Biochemist: What surface does this nanobody cover on its target, an SCP2 domain-containing protein from Brevibacillus? Here are the sequences, each numbered sequentially.

Target: MTVQETMAALADKINANPAGLEGLRAVFHFQLKDSGLFQITFSENAVSVVEGGPDEAACILEMSDSNFIKLVRGELNPTMAFMMGKLKVKGDLGLSLKLQSILQKYQ

Starting nanobody: QVQLQESGGGLVQAGGSLRLSCAASGSTSSILIMGWYRQAPGKQRELVAVIVGESPNYADSVKGRFTISRDNAKNTVYLQMDSLRPEDTAVYYCNAVPSDRSQDRYWGQGTQVTVSS

Here is the predicted structure of the unmutated complex.
């Protein structure tokens, strides 16, 4: 699956059953090495994905396209990837851990 | 500022056990992640284990043999090392990562673990 297909499938899963968001309200930027910048916005009961970064993000995650796909599939441990330098986090590190918790619910 | 002090290293025979401790002092309320790295002579430093809250994660090479734990009241992280092998011989470093800056990591001075065959 491509990055775009992976993001669309994730968004569809979350929006079909948003209880797993636990009321999360945040803007994330994903800076992907080959595919570029994407924004994911959590609005308590929904998620949206857009190309670019139209809003200010509390947390910016930088990784390769392949590591992003693995992350969404549950094939990459984000804490281990962060500590190994495969994943960089700018901004609120605690918010990135909340994101990890949410992604685990939709894998 | 945060200061980290490791202890518990030493010489042990293969198959043996050691428990490492890392006490954090100073401005510890911002610490989100604690972990252990190791560095053998002539090799790059590698991640061994990490704990976030009470959630541990391990490098594949140590899974099932090492256990990381954290006592938040004492600001101390532990590494229980069982079934030690000669390839576990290294200096072990404690590491702490604050919640607001992923690039500002605190390191201990290290403790030597030597596993003889």
């Amino acid at each position: 699956m491509t990055v775009q297909e992976t993001m669309a499938a994730l968004a569809d899963k979350i929006n079909a059953n948003p209880a797993g968001l636990e009321g999360l309200r945040a803007v994330f930027h994903f800076q992907l090495k080959d595919s570029g910048l994407f924004q994911i916005t959590f609005s308590e009961n929904a998620v949206s994905v857009v190309e670019g970064g139209p809003d200010e993000a509390a947390c910016i995650l930088e990784m390769s396209d392949s590591n992003f796909i693995k992350l969404v599939r549950g094939e990459l441990n984000p804490t281990m990837a962060f500590m190994m330098g495969k994943l960089k986090v700018k901004g609120d590190l605690g918010l990135s851990l909340k994101l990890q918790s949410i992604l685990q619910k939709y894998q | 500022q945060v200061q980290l002090q490791e202890s518990g290293g030493g010489l042990v025979q293969a198959g043996g056990s050691l428990r490492l401790s890392c006490a954090a002092s100073g401005s510890t309320s911002s610490i989100l992640i604690m972990g252990w790295y190791r560095q053998a002579p002539g090799k790059q430093r590698e991640l061994v284990a990490v704990i976030v809250g009470e959630s541990p994660n391990y490098a594949d090479s140590v899974k099932g043999r090492f256990t990381i734990s954290r006592d938040n009241a004492k600001n101390t992280v532990y590494l229980q090392m069982d079934s030690l092998r000669p390839e576990d011989t290294a200096v072990y470093y404690c590491n702490a990562v604050p919640s607001d800056r992923s690039q500002d990591r605190y390191w201990g001075q290290g403790t030597q673990v030597t596993v003889s065959s």

Structural biologist: It covers a largely hydrophobic patch: helical residues T79, M80, F82, M83, M84, L93, G94 and L97, beside V89 and K90 on a strand and N77, G91 and D92 in loops. All three CDRs take part, along with framework residues Y37 and L47. Every structure and change in binding here is computed, not measured.

Biochemist: What does P to G at position 98, in CDR3, do in the first round?

Structural biologist: It is predicted to strengthen binding, giving us a new working design. Either residue only grazes target L93, but binder Q103 now leans on L93 and binder V50 on target M80, while binder R105 loses its hold on target F82 and M83. Glycine's flexibility may let the loop resettle.

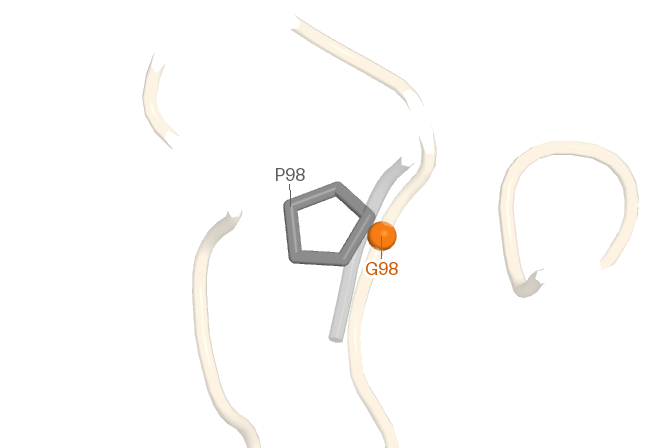
P to G at position 98; close-ups show old side chains in gray, new ones in orange and target residues, when near enough, in blue. In every panel, a dashed line is a polar contact in that particular model; some don't hold up in repeat predictions, and the text doesn't count them.

Biochemist: Next, S to R at position 99 with Q to E at position 103, both in CDR3?

Structural biologist: Predicted binding is essentially unchanged, so neither is kept. R99 makes backbone hydrogen bonds with target L93 and G94, but E103 gives up glutamine's hydrogen bond to the target's V89 backbone and its contact with L93. Gains and losses may cancel.

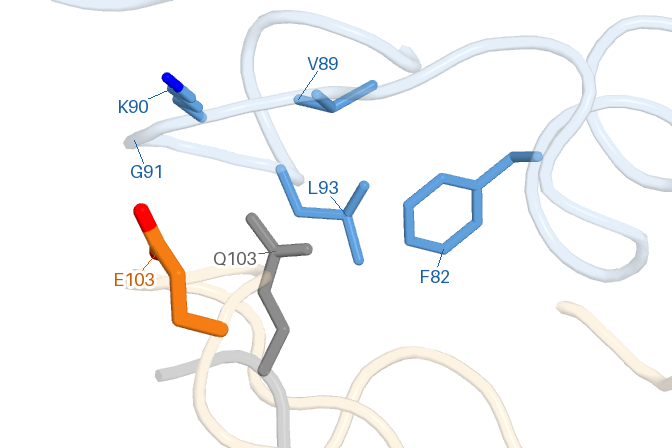
Q to E at position 103, with target F82, V89, K90, G91 and L93.

Biochemist: And R to L at position 105, late in CDR3?

Structural biologist: That is predicted to weaken binding and is dropped. Arginine brushes target F82 and M83, whereas leucine makes no lasting contact. Hydrophobicity alone is apparently not enough here.

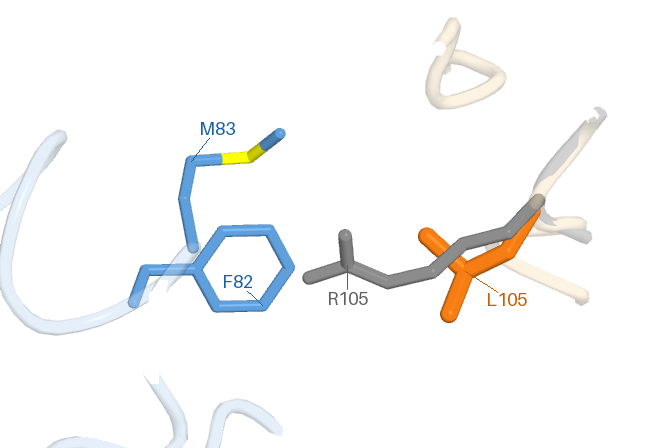
R to L at position 105, with target F82 and M83.

Biochemist: What about N to L at position 95, R to Y at position 101 and R to K at position 105, all in CDR3?

Structural biologist: The modelled interface deteriorates, and the working design stands. L95 settles against target M83 and Y101 against target K90 and G91, but K105 loses touch with the target, and binder V50 leaves target M80. The added contacts don't appear to compensate.

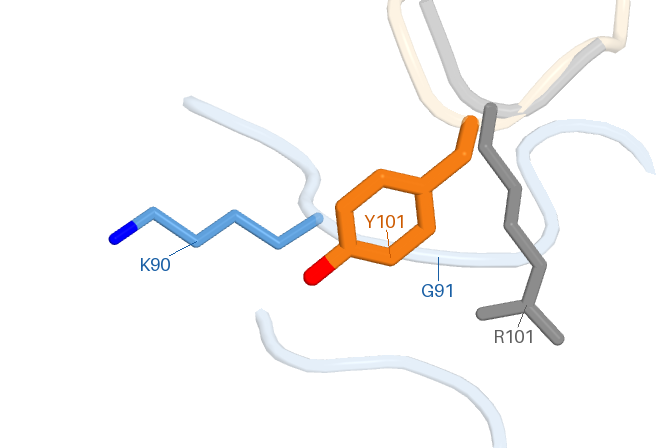
R to Y at position 101, with target K90 and G91.

Biochemist: Still in CDR3, S to P at position 102, Q to E at position 103 and R to F at position 105?

Structural biologist: This variant is predicted to bind better and becomes the working design. Where serine had no stable contact, P102 nestles against target F82, V89, K90, G91 and L93. F105 rests on target F82 and M83, while E103 again forfeits glutamine's hydrogen bond. Binder I33 also reaches target L93, and binder S99 forms a backbone hydrogen bond with it. The two rings plausibly suit this nonpolar surface, though no substitution is isolated.

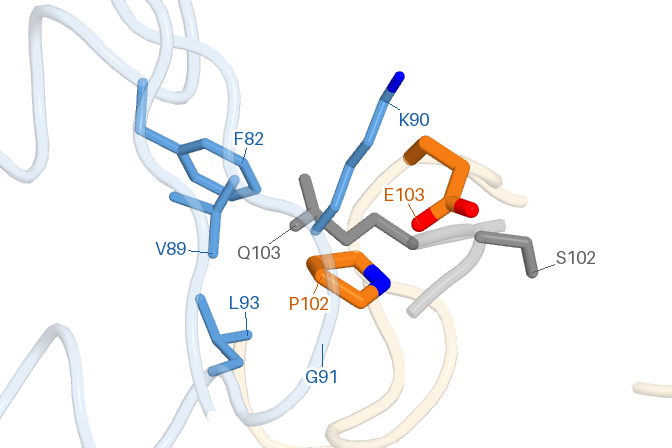
Q to E at position 103 and S to P at position 102, with target F82, V89, K90, G91 and L93.

Biochemist: In CDR2, how do N to R at position 57 and A to N at position 59 fare?

Structural biologist: They are predicted to diminish binding sharply and are discarded. N57 had hydrogen-bonded to target N77 and lain against M80, which binder A59 skims. The variant can't be placed reliably, so blaming the lost bond is only an inference.

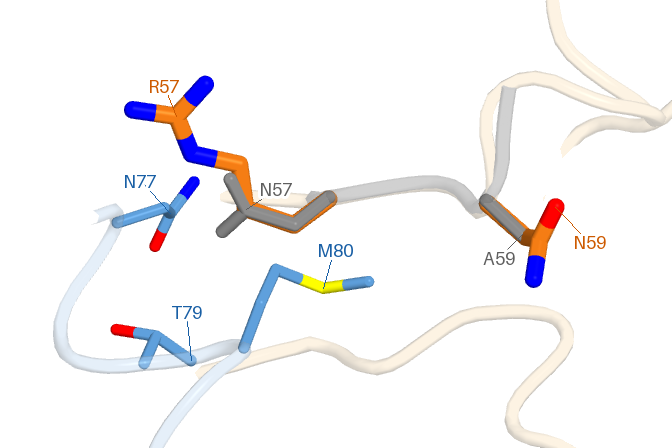
N to R at position 57 and A to N at position 59, with target N77, T79 and M80.

Biochemist: In CDR1, L to I at position 32 and I to D at position 33?

Structural biologist: The modelled interaction gets much weaker, so both original residues stay. L32 had covered target L93 and L97, and I33 target F82, M83 and L93. No trustworthy arrangement emerges, but burying aspartate's charge among those side chains would probably be costly.

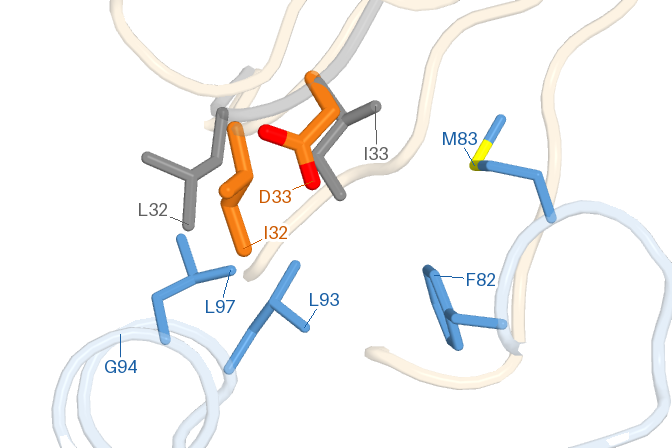
I to D at position 33 and L to I at position 32, with target F82, M83, L93, G94 and L97.

Biochemist: Suppose we take N to Y at position 57 and E to Q at position 103?

Structural biologist: The pair is predicted to bind far worse and is set aside. Y57 lies against target N77, T79 and M80 but lacks asparagine's hydrogen bond, while Q103 meets target K90. Glutamine served in an earlier working design, making tyrosine the likelier cause.

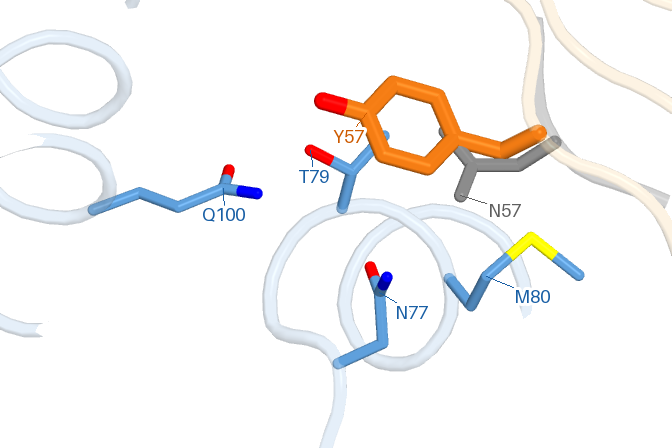
N to Y at position 57, with target N77, T79, M80 and Q100.

Biochemist: Then G to L at position 98 and P to L at position 102?

Structural biologist: The modelled interface deteriorates badly, and neither carries forward. L98 finds no steady partner, and L102 retains only target V89 and L93 from proline's footprint. Binder S99 also loses its backbone bond. Glycine and proline may support a loop shape that leucines cannot.

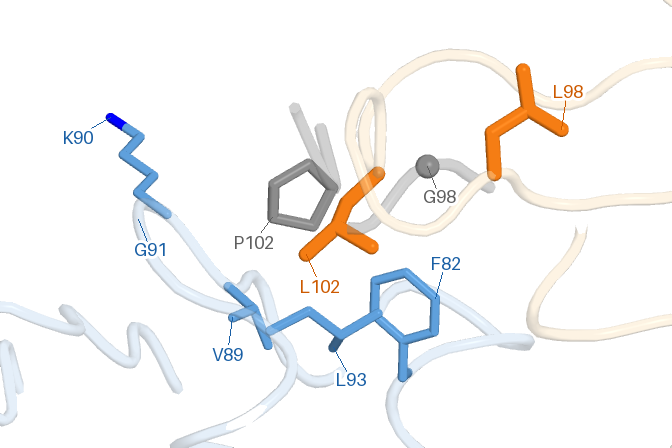
P to L at position 102 and G to L at position 98, with target F82, V89, K90, G91 and L93.

Biochemist: How about Y to L at position 58, in CDR2, with S to D at position 99 and F to D at position 105?

Structural biologist: Together they are predicted to weaken binding greatly, so we keep the working design. L58 still skims target M80 and D99 preserves the backbone bond, but D105 abandons target F82 and M83. Besides that loss, the added negative charge might be unwelcome near target D92.

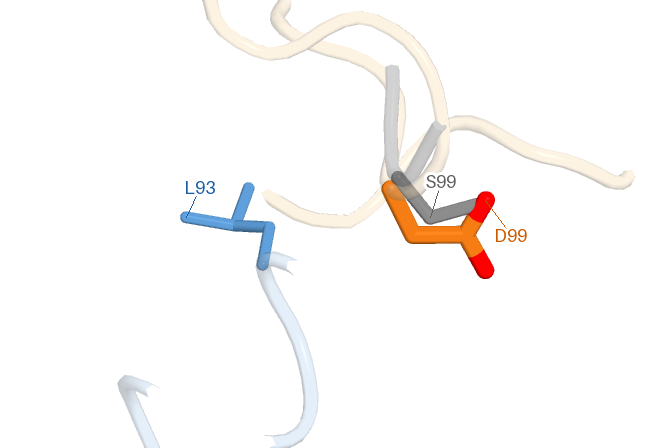
S to D at position 99, with target L93.

Biochemist: Back in CDR2, V to M at position 50 and Y to W at position 58?

Structural biologist: The modelled interaction gets far weaker, and both are dropped. V50 had fitted against target T79 and M83, with Y58 at the edge of target M80. Larger side chains may crowd that area, but the variant's position is too uncertain to tell.

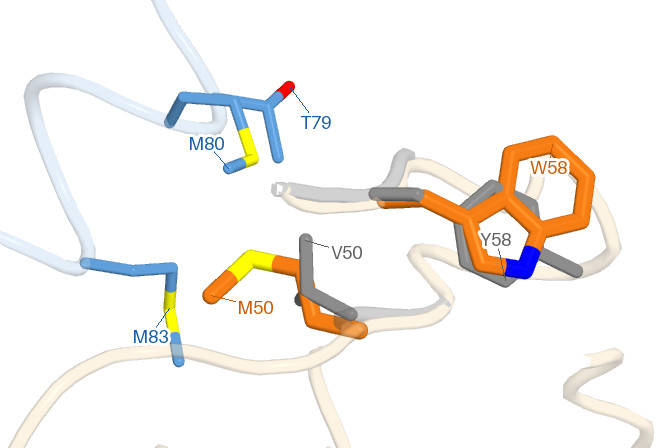
V to M at position 50 and Y to W at position 58, with target T79, M80 and M83.

Biochemist: What follows from I to V at position 33, P to Y at position 102 and F to I at position 105?

Structural biologist: That combination is predicted to bind much worse and isn't retained. All three original residues touched target F82, so its covering may be disrupted. Without a dependable structure, I can't separate their effects.

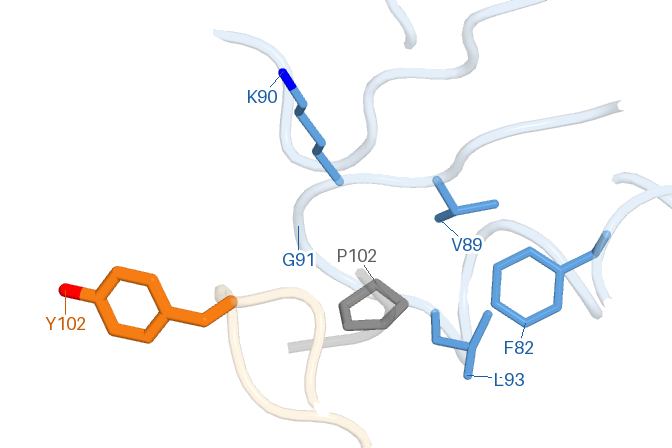
P to Y at position 102, with target F82, V89, K90, G91 and L93.

Biochemist: And V to I at position 97, in CDR3, with S to R at position 99?

Structural biologist: They are predicted to boost binding, and both enter the working design. I97 meets target F82, M83 and L93 as valine did, perhaps filling the space more fully, although binder F105 lets go of M83. R99 keeps the backbone bond to target L93 and adds a salt bridge with D92. That bridge was absent when arginine appeared earlier, so it may depend on the surrounding loop.

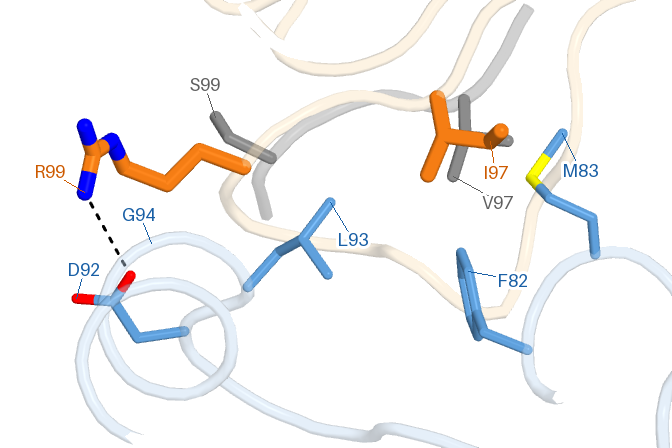
V to I at position 97 and S to R at position 99, with target F82, M83, D92, L93 and G94.

Biochemist: Now L to A at position 32, V to A at position 52, in CDR2, and G to L at position 98?

Structural biologist: The modelled interface deteriorates severely, so none is adopted. A32 loses target L97 and hardly reaches L93, though A52 still meets L97 and L98 grazes L93. Binder I97 also leaves L93, and the salt bridge disappears. That end of the interface seems to loosen.

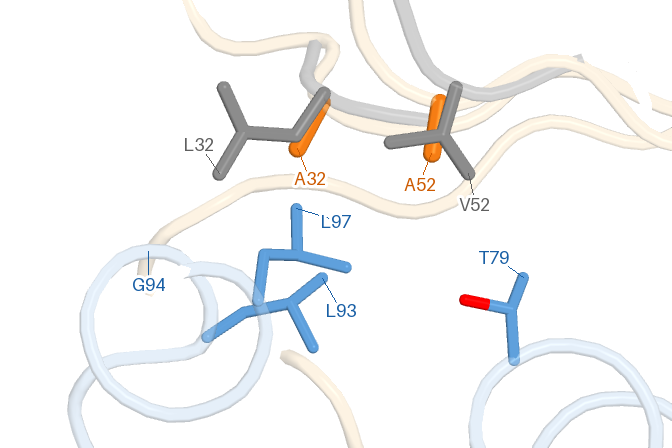
L to A at position 32 and V to A at position 52, with target T79, L93, G94 and L97.

Biochemist: What does A to L at position 59 do alone?

Structural biologist: The modelled interaction stays about the same, and alanine remains. Both residues merely skim target M80, so the extra bulk appears to find little to cover.

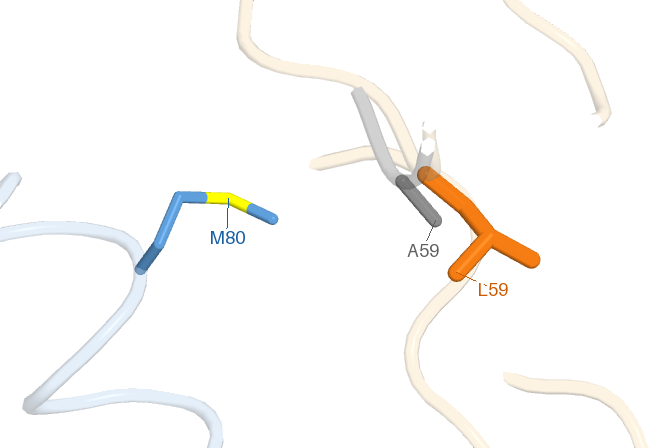
A to L at position 59, with target M80.

Biochemist: And R to S at position 99 with P to R at position 102?

Structural biologist: They are predicted to diminish binding greatly and are left behind. Neither new residue stays on the target, so the salt bridge, backbone bond and proline contacts all vanish. S99 was tolerated alongside P102, which points toward losing proline as the larger problem.

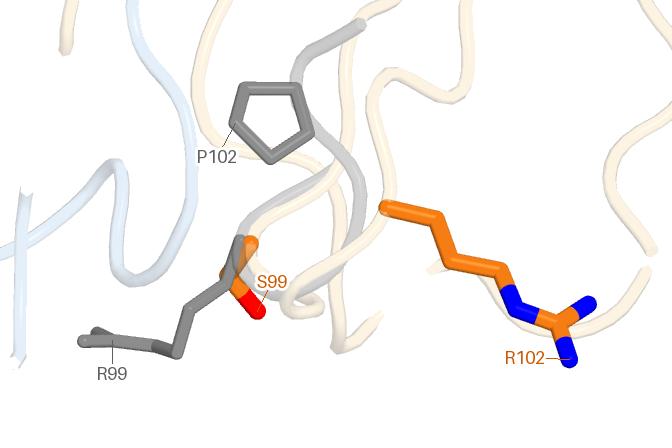
P to R at position 102 and R to S at position 99.

Biochemist: Consider L to A at position 32, I to V at position 97 and F to R at position 105.

Structural biologist: This version is predicted to bind far worse, leaving the working design in place. A32 again retreats from target L93 and L97, V97 misses L93, and R105 exchanges target F82 for a glancing touch on M83. The salt bridge goes too. Thinner hydrophobic coverage is a plausible cause.

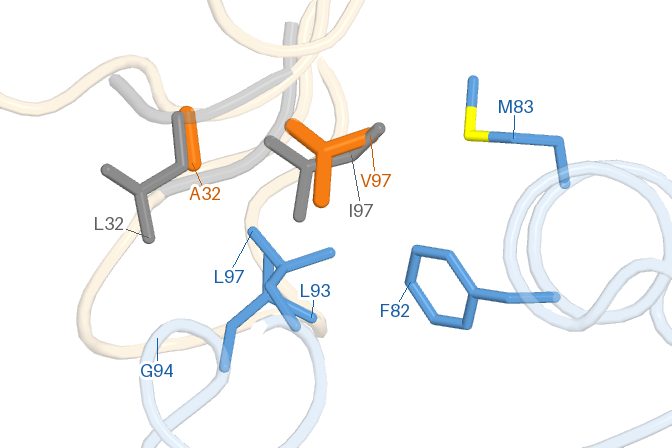
I to V at position 97 and L to A at position 32, with target F82, M83, L93, G94 and L97.

Biochemist: What if V to A at position 52 accompanies I to V at position 97 and F to R at position 105?

Structural biologist: The modelled interaction gets weaker, though less dramatically, and these are dropped too. A52 only brushes target T79 and L97, V97 keeps isoleucine's partners, and R105 rests on target M83 instead of F82. Comparison with the previous round suggests that binder L32 matters more than V52.

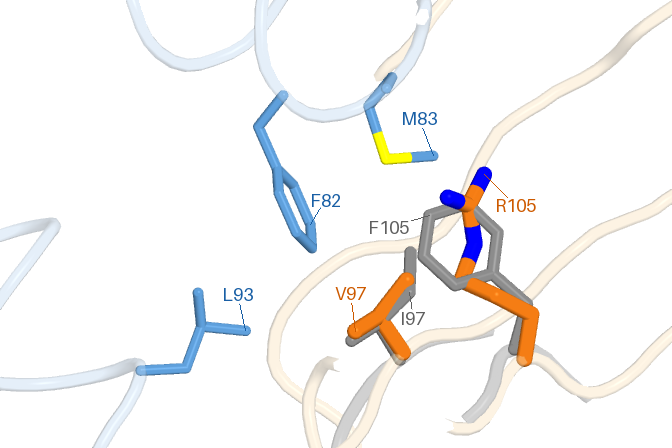
I to V at position 97 and F to R at position 105, with target F82, M83 and L93.

Biochemist: And V to Q at position 50 with N to E at position 57?

Structural biologist: They are predicted to weaken binding drastically and aren't kept. The variant has no convincing placement. Glutamine brings polarity where valine met target T79 and M83, and glutamate may be unable to reproduce asparagine's bond to target N77.

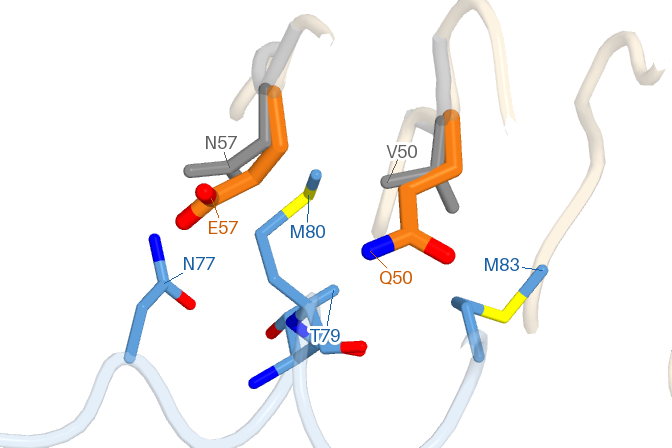
V to Q at position 50 and N to E at position 57, with target N77, T79, M80 and M83.

Biochemist: Which design comes out best overall?

Structural biologist: The one carrying I97, G98, R99, P102, E103 and F105, all in CDR3. It is predicted to bind far better than the start, with a confidently modelled interface.

Final nanobody: QVQLQESGGGLVQAGGSLRLSCAASGSTSSILIMGWYRQAPGKQRELVAVIVGESPNYADSVKGRFTISRDNAKNTVYLQMDSLRPEDTAVYYCNAIGRDRPEDFYWGQGTQVTVSS

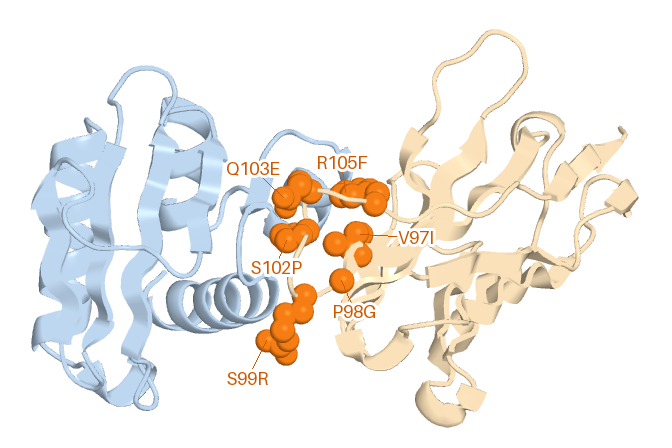
The whole final complex, with the target in pale blue, the binder in pale orange and side chains differing from the start as orange spheres.

Biochemist: So what does this target want from a binder?

Structural biologist: The predictions favor well-fitted hydrophobic coverage. Binder I33 and I97 cover target F82, M83 and L93, with F105 adding to F82; binder L32 and V52 cover target L97, and V50 meets target T79 and M83. Framework L47 lies across the target's methionines, and Y37 hydrogen-bonds to the M83 backbone, though neither is varied here.

In CDR3, they favor flexible glycine at 98 and compact proline at 102. Around the patch, they favor asparagine at binder position 57 for target N77 and arginine at 99 for target D92. Since most substitutions come in groups, individual preferences remain tentative. The changes to avoid appear to be putting aspartate at 33 or 105, shrinking L32, enlarging V50 or making it polar, and replacing N57, G98 or P102.